Student: The target is a prefoldin subunit from Theileria, possibly just one domain of it, and the binder is a nanobody.

Target sequence: MTSVDAMKATMKRLEKERVTLLGQMEDVSQDSSEHRLVLKNLSKLPSDRKCYRIIGGVAVERTVEEVMPSLASHADMLDQLREKLKGHLDTLNTEINKLGESLQNTIKQQQSSN

Starting nanobody: EVQLQASGGGFVQPGGSLRLSCAASGYISSRLLIGWFRQAPGKEREFVSAIIWSGPVVTYYADSVKGRFTISRDNSKNTVYLQMNSLRAEDTATYYCAPARGYARVSLDGEYDYWGQGTQVTVSS

Predicted complex (target, then binder):
Amino acid sequence: MTSVDAMKATMKRLEKERVTLLGQMEDVSQDSSEHRLVLKNLSKLPSDRKCYRIIGGVAVERTVEEVMPSLASHADMLDQLREKLKGHLDTLNTEINKLGESLQNTIKQQQSSN
Amino acid sequence: EVQLQASGGGFVQPGGSLRLSCAASGYISSRLLIGWFRQAPGKEREFVSAIIWSGPVVTYYADSVKGRFTISRDNSKNTVYLQMNSLRAEDTATYYCAPARGYARVSLDGEYDYWGQGTQVTVSS
């Protein structure tokens, strides 16, 4: 195995990790936005307004004041996870760029050593 | 679809420790976000901690447990753990593990019964 082959294998692994990380960030961002939209709509209602949920055809009664704190806490968690994932993505992008430069330099050196 | 089962609860004195387990089975997506939730009698379920199943180890803790609880995963055993240290009376609750994505739809659409059985943690002197 040449060092070029090893770098190419590492690059493939890092690029796969980036795809997965981007998907996780998209999922978390979308879910956070959905929580925030629900919270915004609920905040316009009276705190004792009834909310109904359906579980397998059975409605379960809640109030706005009963559900809003848990939704807000969950949205905050998603936002903090998004920030942490962004940090990992930035580090990974730096690693990918650095390896790409090393790969190109190594290819050029092998070509010139003929 | 993933199935998650919490276990490891018990009775403990204030200041004590417990380790909860969340066993995952079925289809486990690489994008799975596992959350620990708890519910004390007469209160709404609250979020405790979360971990992303694969890729970098990324975690979250509610302020009320930060510094006392540690979430971890062992993908070879398909298990997530919650190490609970310095337990207090207010930590007394039934603890659940569940997928943490889509919670807004579940809490509004009444699907909380899909969280399975929880595990009871009781902290009293």

How do they sit together?

Tutor: Every structure and binding effect here is predicted, and none is measured. Numbering runs sequentially along each chain, without an antibody scheme.

The nanobody lies mainly across target helices. Its CDR1 loop meets target Gly23, Gln24 and Asp27, while CDR2 reaches Leu21, Gln24, Lys84, Leu85 and His88. CDR3 contacts target Asp27, Asp31, His35 and His74. The framework joins in too: binder Phe47 and Tyr60 rest on target Met77, and binder Glu44 pairs with target Arg62.

Student: What does p.Arg31Gly/p.Glu111Ser do to the nanobody?

Tutor: In CDR1, Arg31 lies against target Gly23 and forms a salt bridge with Asp27. Glu111, in CDR3, has no lasting contact. Predicted binding is greatly reduced, and the variant has no reliable placement. Glycine cannot reach the acid, a plausible cost, though the serine may contribute.

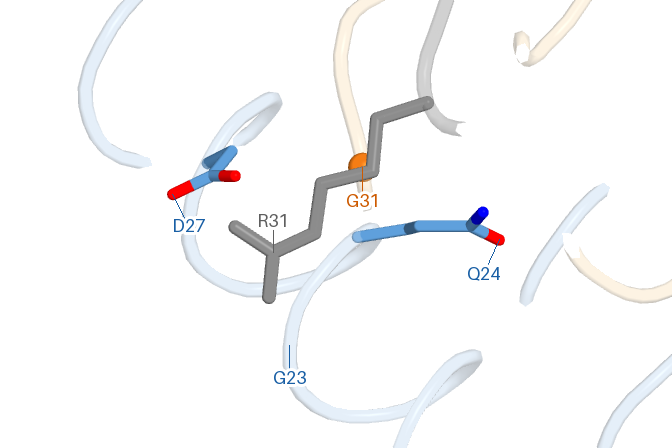
p.Arg31Gly near target Gly23, Gln24 and Asp27, with the old side chain gray, the new residue orange and target residues blue. Only one of the repeated predictions is pictured each time, with dashes for its possible hydrogen bonds; the discussion ignores those that don't recur across predictions.

Student: And p.Gly110Glu/p.Asp113Tyr?

Tutor: Neither CDR3 residue holds the target steadily. This pair reduces predicted binding and leaves the pose uncertain. No direct contact explains that; perhaps the loop's shape suffers.

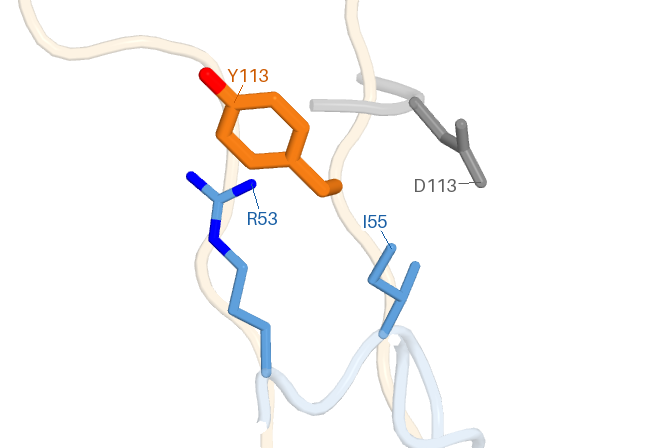
p.Asp113Tyr, overlaid on the parent pose, near target Arg53 and Ile55.

Student: What about p.Pro56Gly/p.Leu108Phe/p.Asp109Asn?

Tutor: Pro56, in CDR2, nestles against target Leu21 and His88. In CDR3, Leu108 grazes target Leu42, and Asp109 has no regular partner. Predicted binding is reduced, with no dependable pose. Glycine gives up proline's rigidity and nonpolar surface, which may matter, but the mutations cannot be separated.

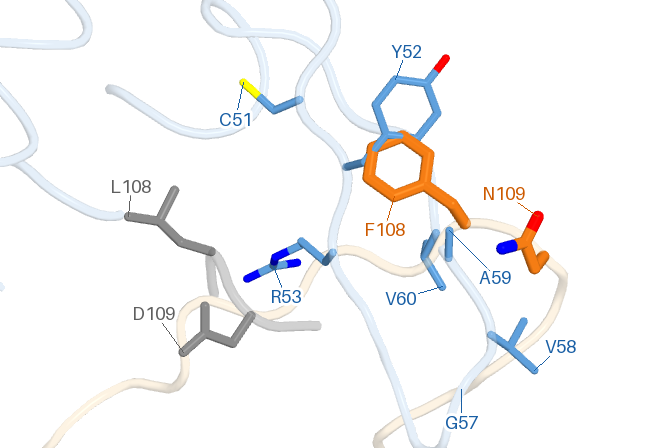
p.Leu108Phe and p.Asp109Asn, overlaid on the parent pose, near target Tyr52, Arg53 and Val58.

Student: How does p.Arg31Lys/p.Leu108Ile fare?

Tutor: It replaces the arginine paired with target Asp27 and the leucine skimming target Leu42. The result is reduced predicted binding and an unresolved placement. Lysine keeps the positive charge, so either charge alone is insufficient or the isoleucine carries a cost.

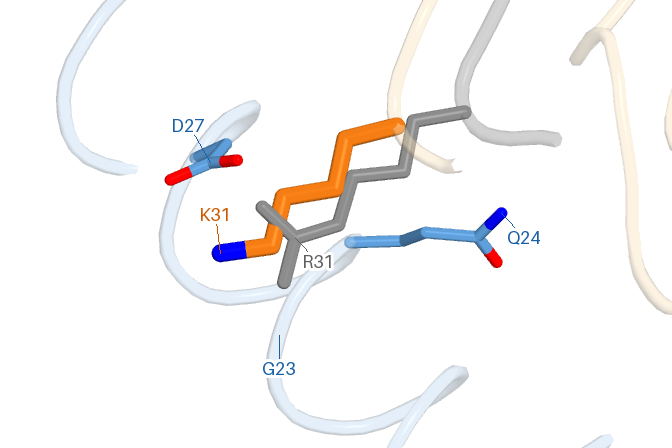
p.Arg31Lys beside target Gly23, Gln24 and Asp27.

Student: Suppose it is p.Arg31Val/p.Leu108Ile?

Tutor: The same contacts, with target Gly23, Asp27 and Leu42, are at stake. Again predicted binding is reduced and no clear pose emerges. Valine cannot hydrogen-bond to the acid through its side chain, but the shared isoleucine is equally suspect.

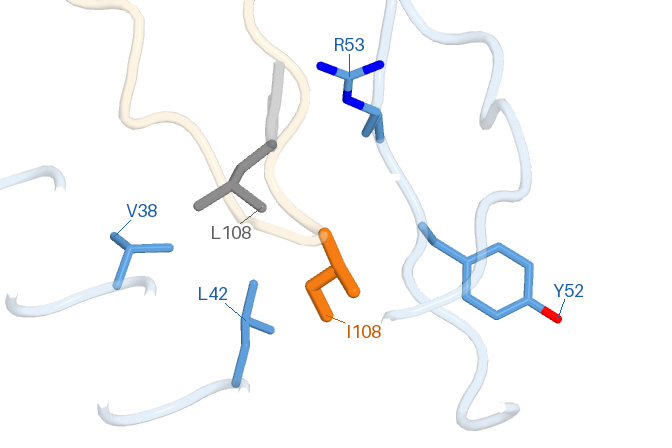
p.Leu108Ile, overlaid on the parent pose, near target Val38, Leu42, Tyr52 and Arg53.

Student: What happens with p.Arg31Thr/p.Gly102Thr/p.Tyr112Trp?

Tutor: Besides Arg31 and its salt bridge, this alters CDR3's Gly102, whose backbone hydrogen-bonds to target Asp31, and Tyr112, which brushes target Arg53. Predicted binding comes out reduced, without a trustworthy pose. A branched side chain might crowd the place where glycine approaches the helix, though any of these mutations could be responsible.

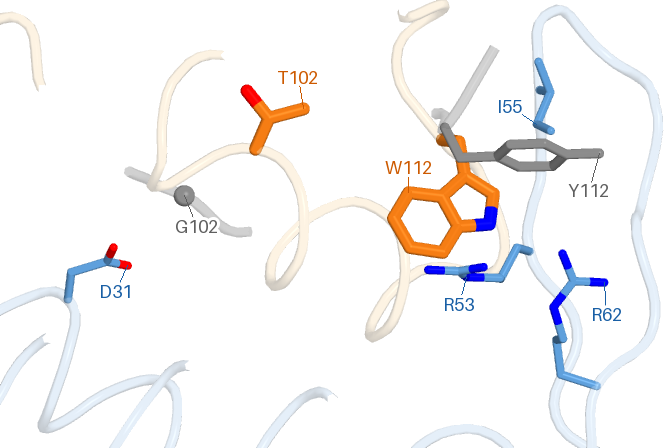
p.Tyr112Trp and p.Gly102Thr, overlaid on the parent pose, near target Asp31, Arg53, Ile55 and Arg62.

Student: And p.Leu33Ile/p.Tyr112Arg?

Tutor: Leu33, in CDR1, leans on target Leu81, while Tyr112 only just reaches target Arg53. Predicted binding is essentially unchanged, so the parent sequence stays. Ile33 keeps the Leu81 contact, as suits a similar hydrophobic residue. Arg112 finds no steady partner, and binder Tyr103 slips off target His74.

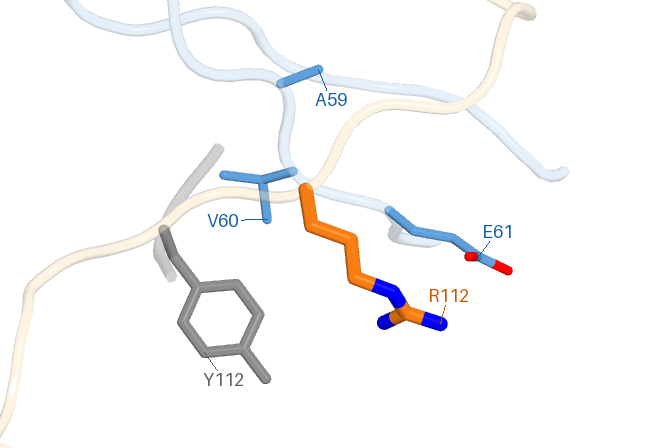
p.Tyr112Arg near target Ala59, Val60 and Glu61, with the parent overlaid on the variant's pose.

Student: What comes of p.Ile52Phe/p.Tyr103Phe?

Tutor: CDR2's Ile52 sits against target Gln24 and Leu85, and CDR3's Tyr103 against target His74. Predicted binding is improved, and both mutations enter the parent sequence.

Phe52 keeps the old contacts and also reaches target Val28 and Leu81, so its ring seems to fill a hydrophobic patch between the helices more fully. Phe103 stays on His74 and gains a backbone hydrogen bond to target Arg53, while binder Ser30 loses its bond to target Gln24. Either phenylalanine could account for the gain.

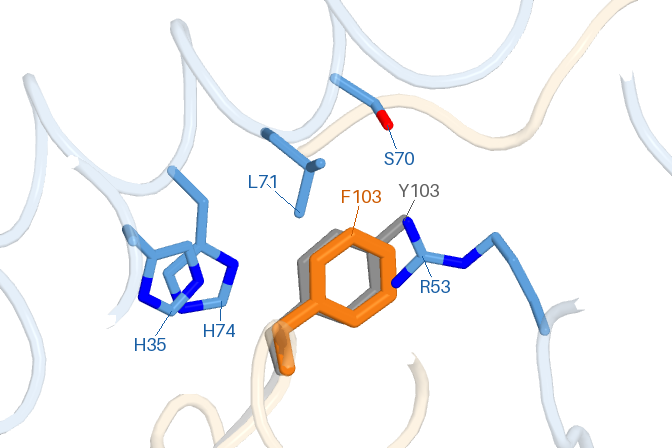
p.Tyr103Phe among target His35, Arg53, Leu71 and His74.

Student: From there, what does p.Phe52Trp/p.Val106Ile/p.Tyr112Ala do?

Tutor: Phe52 covers that patch, CDR3's Val106 has no stable contact, and Tyr112 now rests on target Ile54. Predicted binding is sharply reduced. Trp52 retains target Gln24, Val28 and Leu85 but loses Leu81. Ile106 merely brushes target Ile54, and Ala112 lets go of it. Tryptophan may fit the patch poorly, although its effect is not isolated.

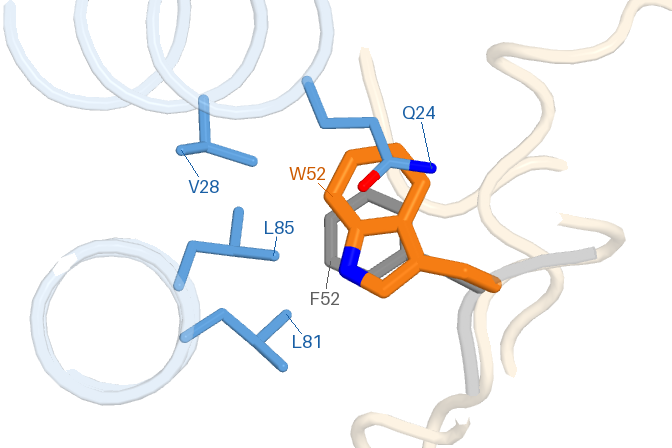
p.Phe52Trp among target Gln24, Val28, Leu81 and Leu85.

Student: How about p.Phe103Met/p.Leu108Ile/p.Asp113Gly?

Tutor: Phe103 contacts target His74 and Arg53, Leu108 currently holds nothing steadily, and Asp113 skims target Ile54 and Ile55. Here predicted binding is reduced. Met103 still meets His74, but the backbone bond to Arg53 disappears, and neither Ile108 nor Gly113 engages. A flexible methionine may position the loop less well than a ring does.

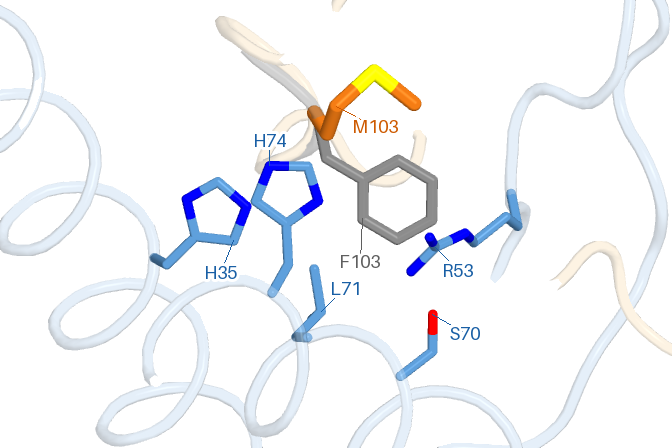
p.Phe103Met among target His35, Arg53, Leu71 and His74.

Student: And p.Pro56Val/p.Thr59Ile/p.Asp113Phe?

Tutor: Pro56 spans target Leu21 and His88, CDR2's Thr59 bonds through its backbone to target Lys84, and Asp113 lightly touches target Ile54 and Ile55. Together these mutations reduce predicted binding.

Val56 keeps only His88, and binder Phe52 loses target Val28. Ile59 preserves the backbone bond, which needs no side-chain hydroxyl, and Phe113 just grazes Ile54. Proline may help shape CDR2 against the helices.

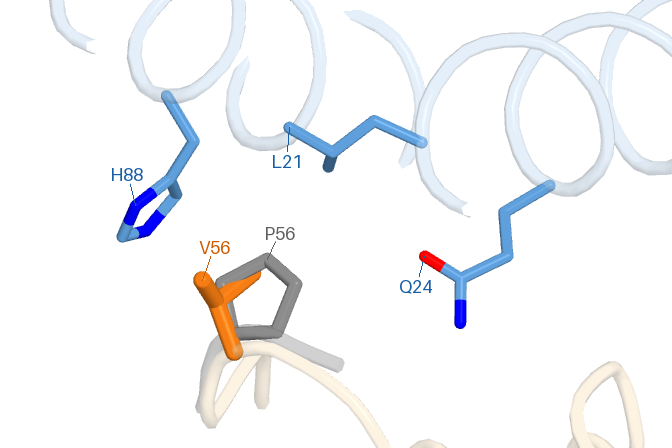
p.Pro56Val near target Leu21, Gln24 and His88.

Student: What is the effect of p.Ser54Phe/p.Pro56Ile?

Tutor: Ser54, in CDR2, makes a backbone hydrogen bond to target Gln24, close to where Pro56 meets target Leu21 and His88. Predicted binding is heavily reduced, and the placement becomes unreliable. Adding bulk while removing proline could distort this turn.

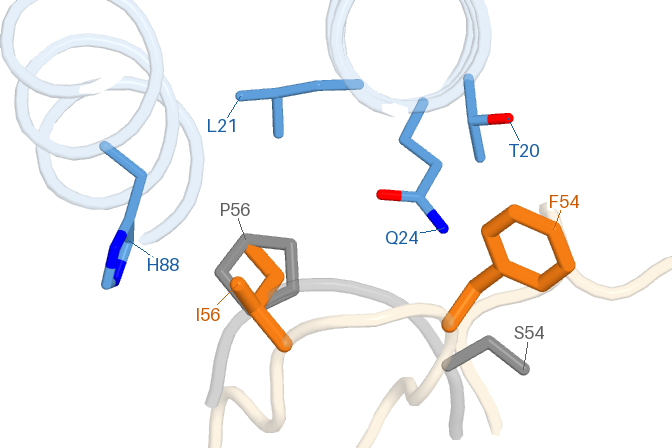
p.Ser54Phe and p.Pro56Ile near target Thr20, Leu21, Gln24 and His88.

Student: What about p.Ser54Asn/p.Leu108Arg?

Tutor: Ser54 has that bond to target Gln24, and Leu108 lacks a settled partner. This leaves predicted binding about unchanged, and the parent sequence is kept. Asn54 maintains the backbone bond, suggesting that a modest polar side chain fits. Arg108 only brushes target Tyr52, Ile54 and Ala59.

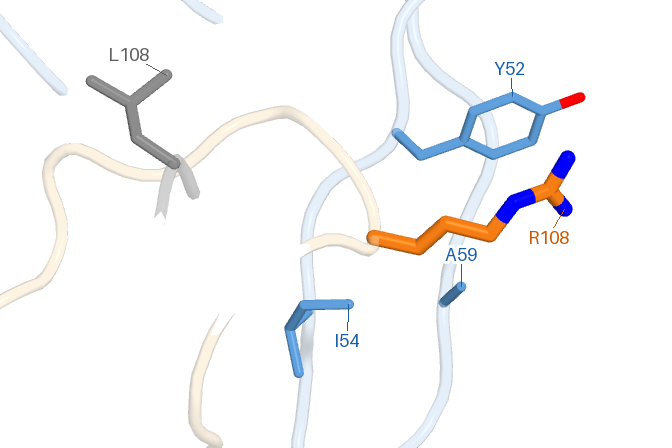
p.Leu108Arg near target Tyr52, Ile54 and Ala59, with the parent overlaid on the variant's pose.

Student: And p.Val106Asp/p.Tyr112Asn?

Tutor: Val106 has no persistent contact, while Tyr112 lies on target Ile54. The pair gives improved predicted binding, and both mutations are carried forward. Yet Asp106 finds no steady partner and Asn112 scarcely reaches Ile54, so the contacts do not explain the gain.

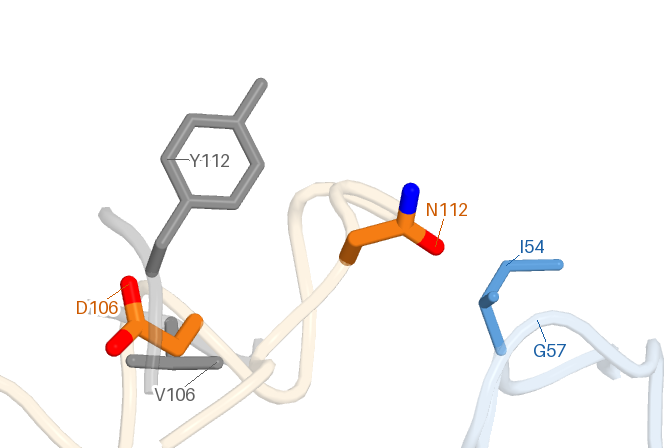
p.Val106Asp and p.Tyr112Asn near target Ile54 and Gly57.

Student: What does p.Arg31Asn/p.Ala104Phe/p.Asp109Gly do?

Tutor: In this parent, Arg31 touches target Gly23, hydrogen-bonds to its backbone and pairs with Asp27. CDR3's Ala104 sits on target His35 and Val38, with a backbone bond to His35. Asp109 has no steady contact. Predicted binding is improved, making this the parent sequence.

The pose shifts. Asn31 keeps the Gly23 contacts, lies against Asp27 and hydrogen-bonds to it, so a charge is apparently dispensable here. Phe104 keeps the His35 bond and settles on target His74, Met77 and Leu78, a largely nonpolar surface suited to a ring. Gly109 grazes target Arg53 and Ile54.

Elsewhere, binder Tyr60 gains a hydrogen bond to target Gln80, and binder Arg101 a salt bridge to target Asp31. Binder Leu33, Phe37 and Glu44 lose target Leu81, His74 and Arg53, respectively. The credit cannot be assigned to one mutation.

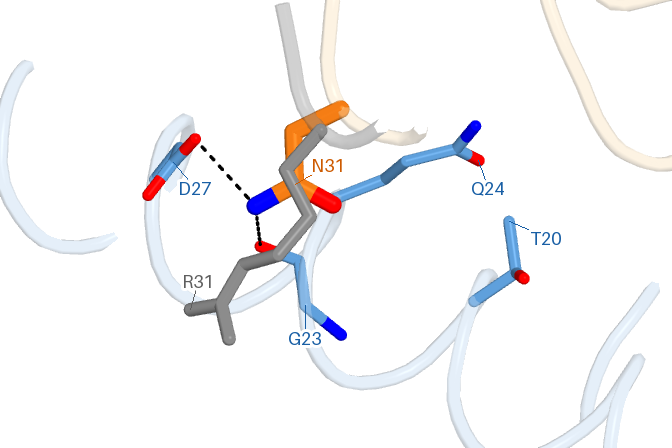
p.Arg31Asn near target Thr20, Gly23, Gln24 and Asp27.

Student: How does p.Phe104Leu/p.Leu108Met fare?

Tutor: Phe104 has the contacts just described, and Leu108 now lies against target Glu34 and His35. Predicted binding is reduced. The pose moves, with Leu104 on target Glu34, His35 and Leu71, without its backbone bond, and Met108 disengaged.

Binder Leu33 regains target Leu81 and binder Ala100 bonds to target His74. However, binder Tyr60 loses its hydrogen bond to target Gln80, and binder Ser107 those to target His35 and His74. The ring may anchor the parent's pose, though the methionine could also unsettle it.

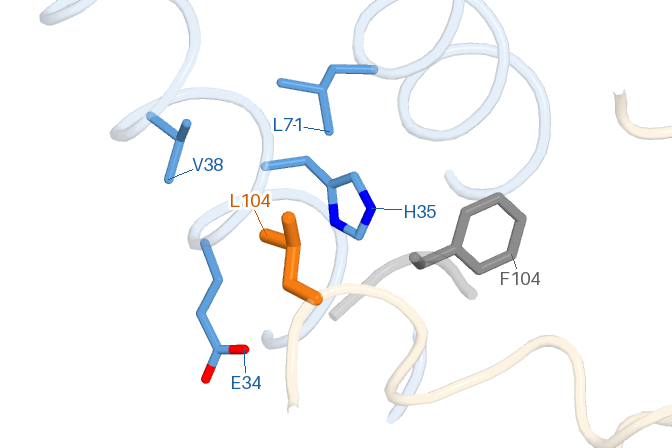
p.Phe104Leu near target Glu34, His35, Val38 and Leu71, with the parent overlaid on the variant's pose.

Student: Which design is best overall?

Tutor: The one carrying p.Arg31Asn/p.Ile52Phe/p.Tyr103Phe/p.Ala104Phe/p.Val106Asp/p.Asp109Gly/p.Tyr112Asn. Its predicted binding is greatly improved over the start, and its interface is confidently modelled.

Final nanobody: EVQLQASGGGFVQPGGSLRLSCAASGYISSNLLIGWFRQAPGKEREFVSAIFWSGPVVTYYADSVKGRFTISRDNSKNTVYLQMNSLRAEDTATYYCAPARGFFRDSLGGENDYWGQGTQVTVSS

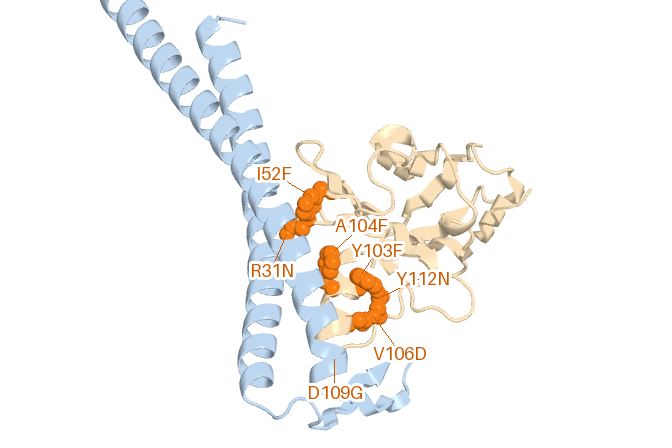
The final complex, with the target pale blue, the binder pale orange and side chains that differ from the start as orange spheres.

Student: So what does this target want from a binder?

Tutor: The predictions favor nonpolar packing along its helices: binder Phe52 on target Gln24 and Leu85, Pro56 on Leu21 and His88, Phe103 on His74, and Phe104 on His74, Met77 and Leu78. Binder Phe47, Val58 and Tyr60 extend that coverage, and Leu108 lies on target Glu34 and His35.

They also favor polar partners for the target's acidic stretch. Binder Asn31 hydrogen-bonds to Asp27, Arg101 pairs with Asp27 and Asp31, and Arg105 with Asp31 and Glu34, although those arginines are never varied. Backbone bonds from binder Ser30 and Ser54 hold target Gln24, and one from Thr59 holds Lys84.

In the binder, they argue against replacing Pro56, putting tryptophan at 52 or a bulky ring at 54, and trading the rings at 103 and 104 for aliphatic chains. Variants with isoleucine at 108, without Asp113, or with glycine, lysine, valine or threonine at 31 also fare worse. Every variant combines mutations, so these preferences remain inferences.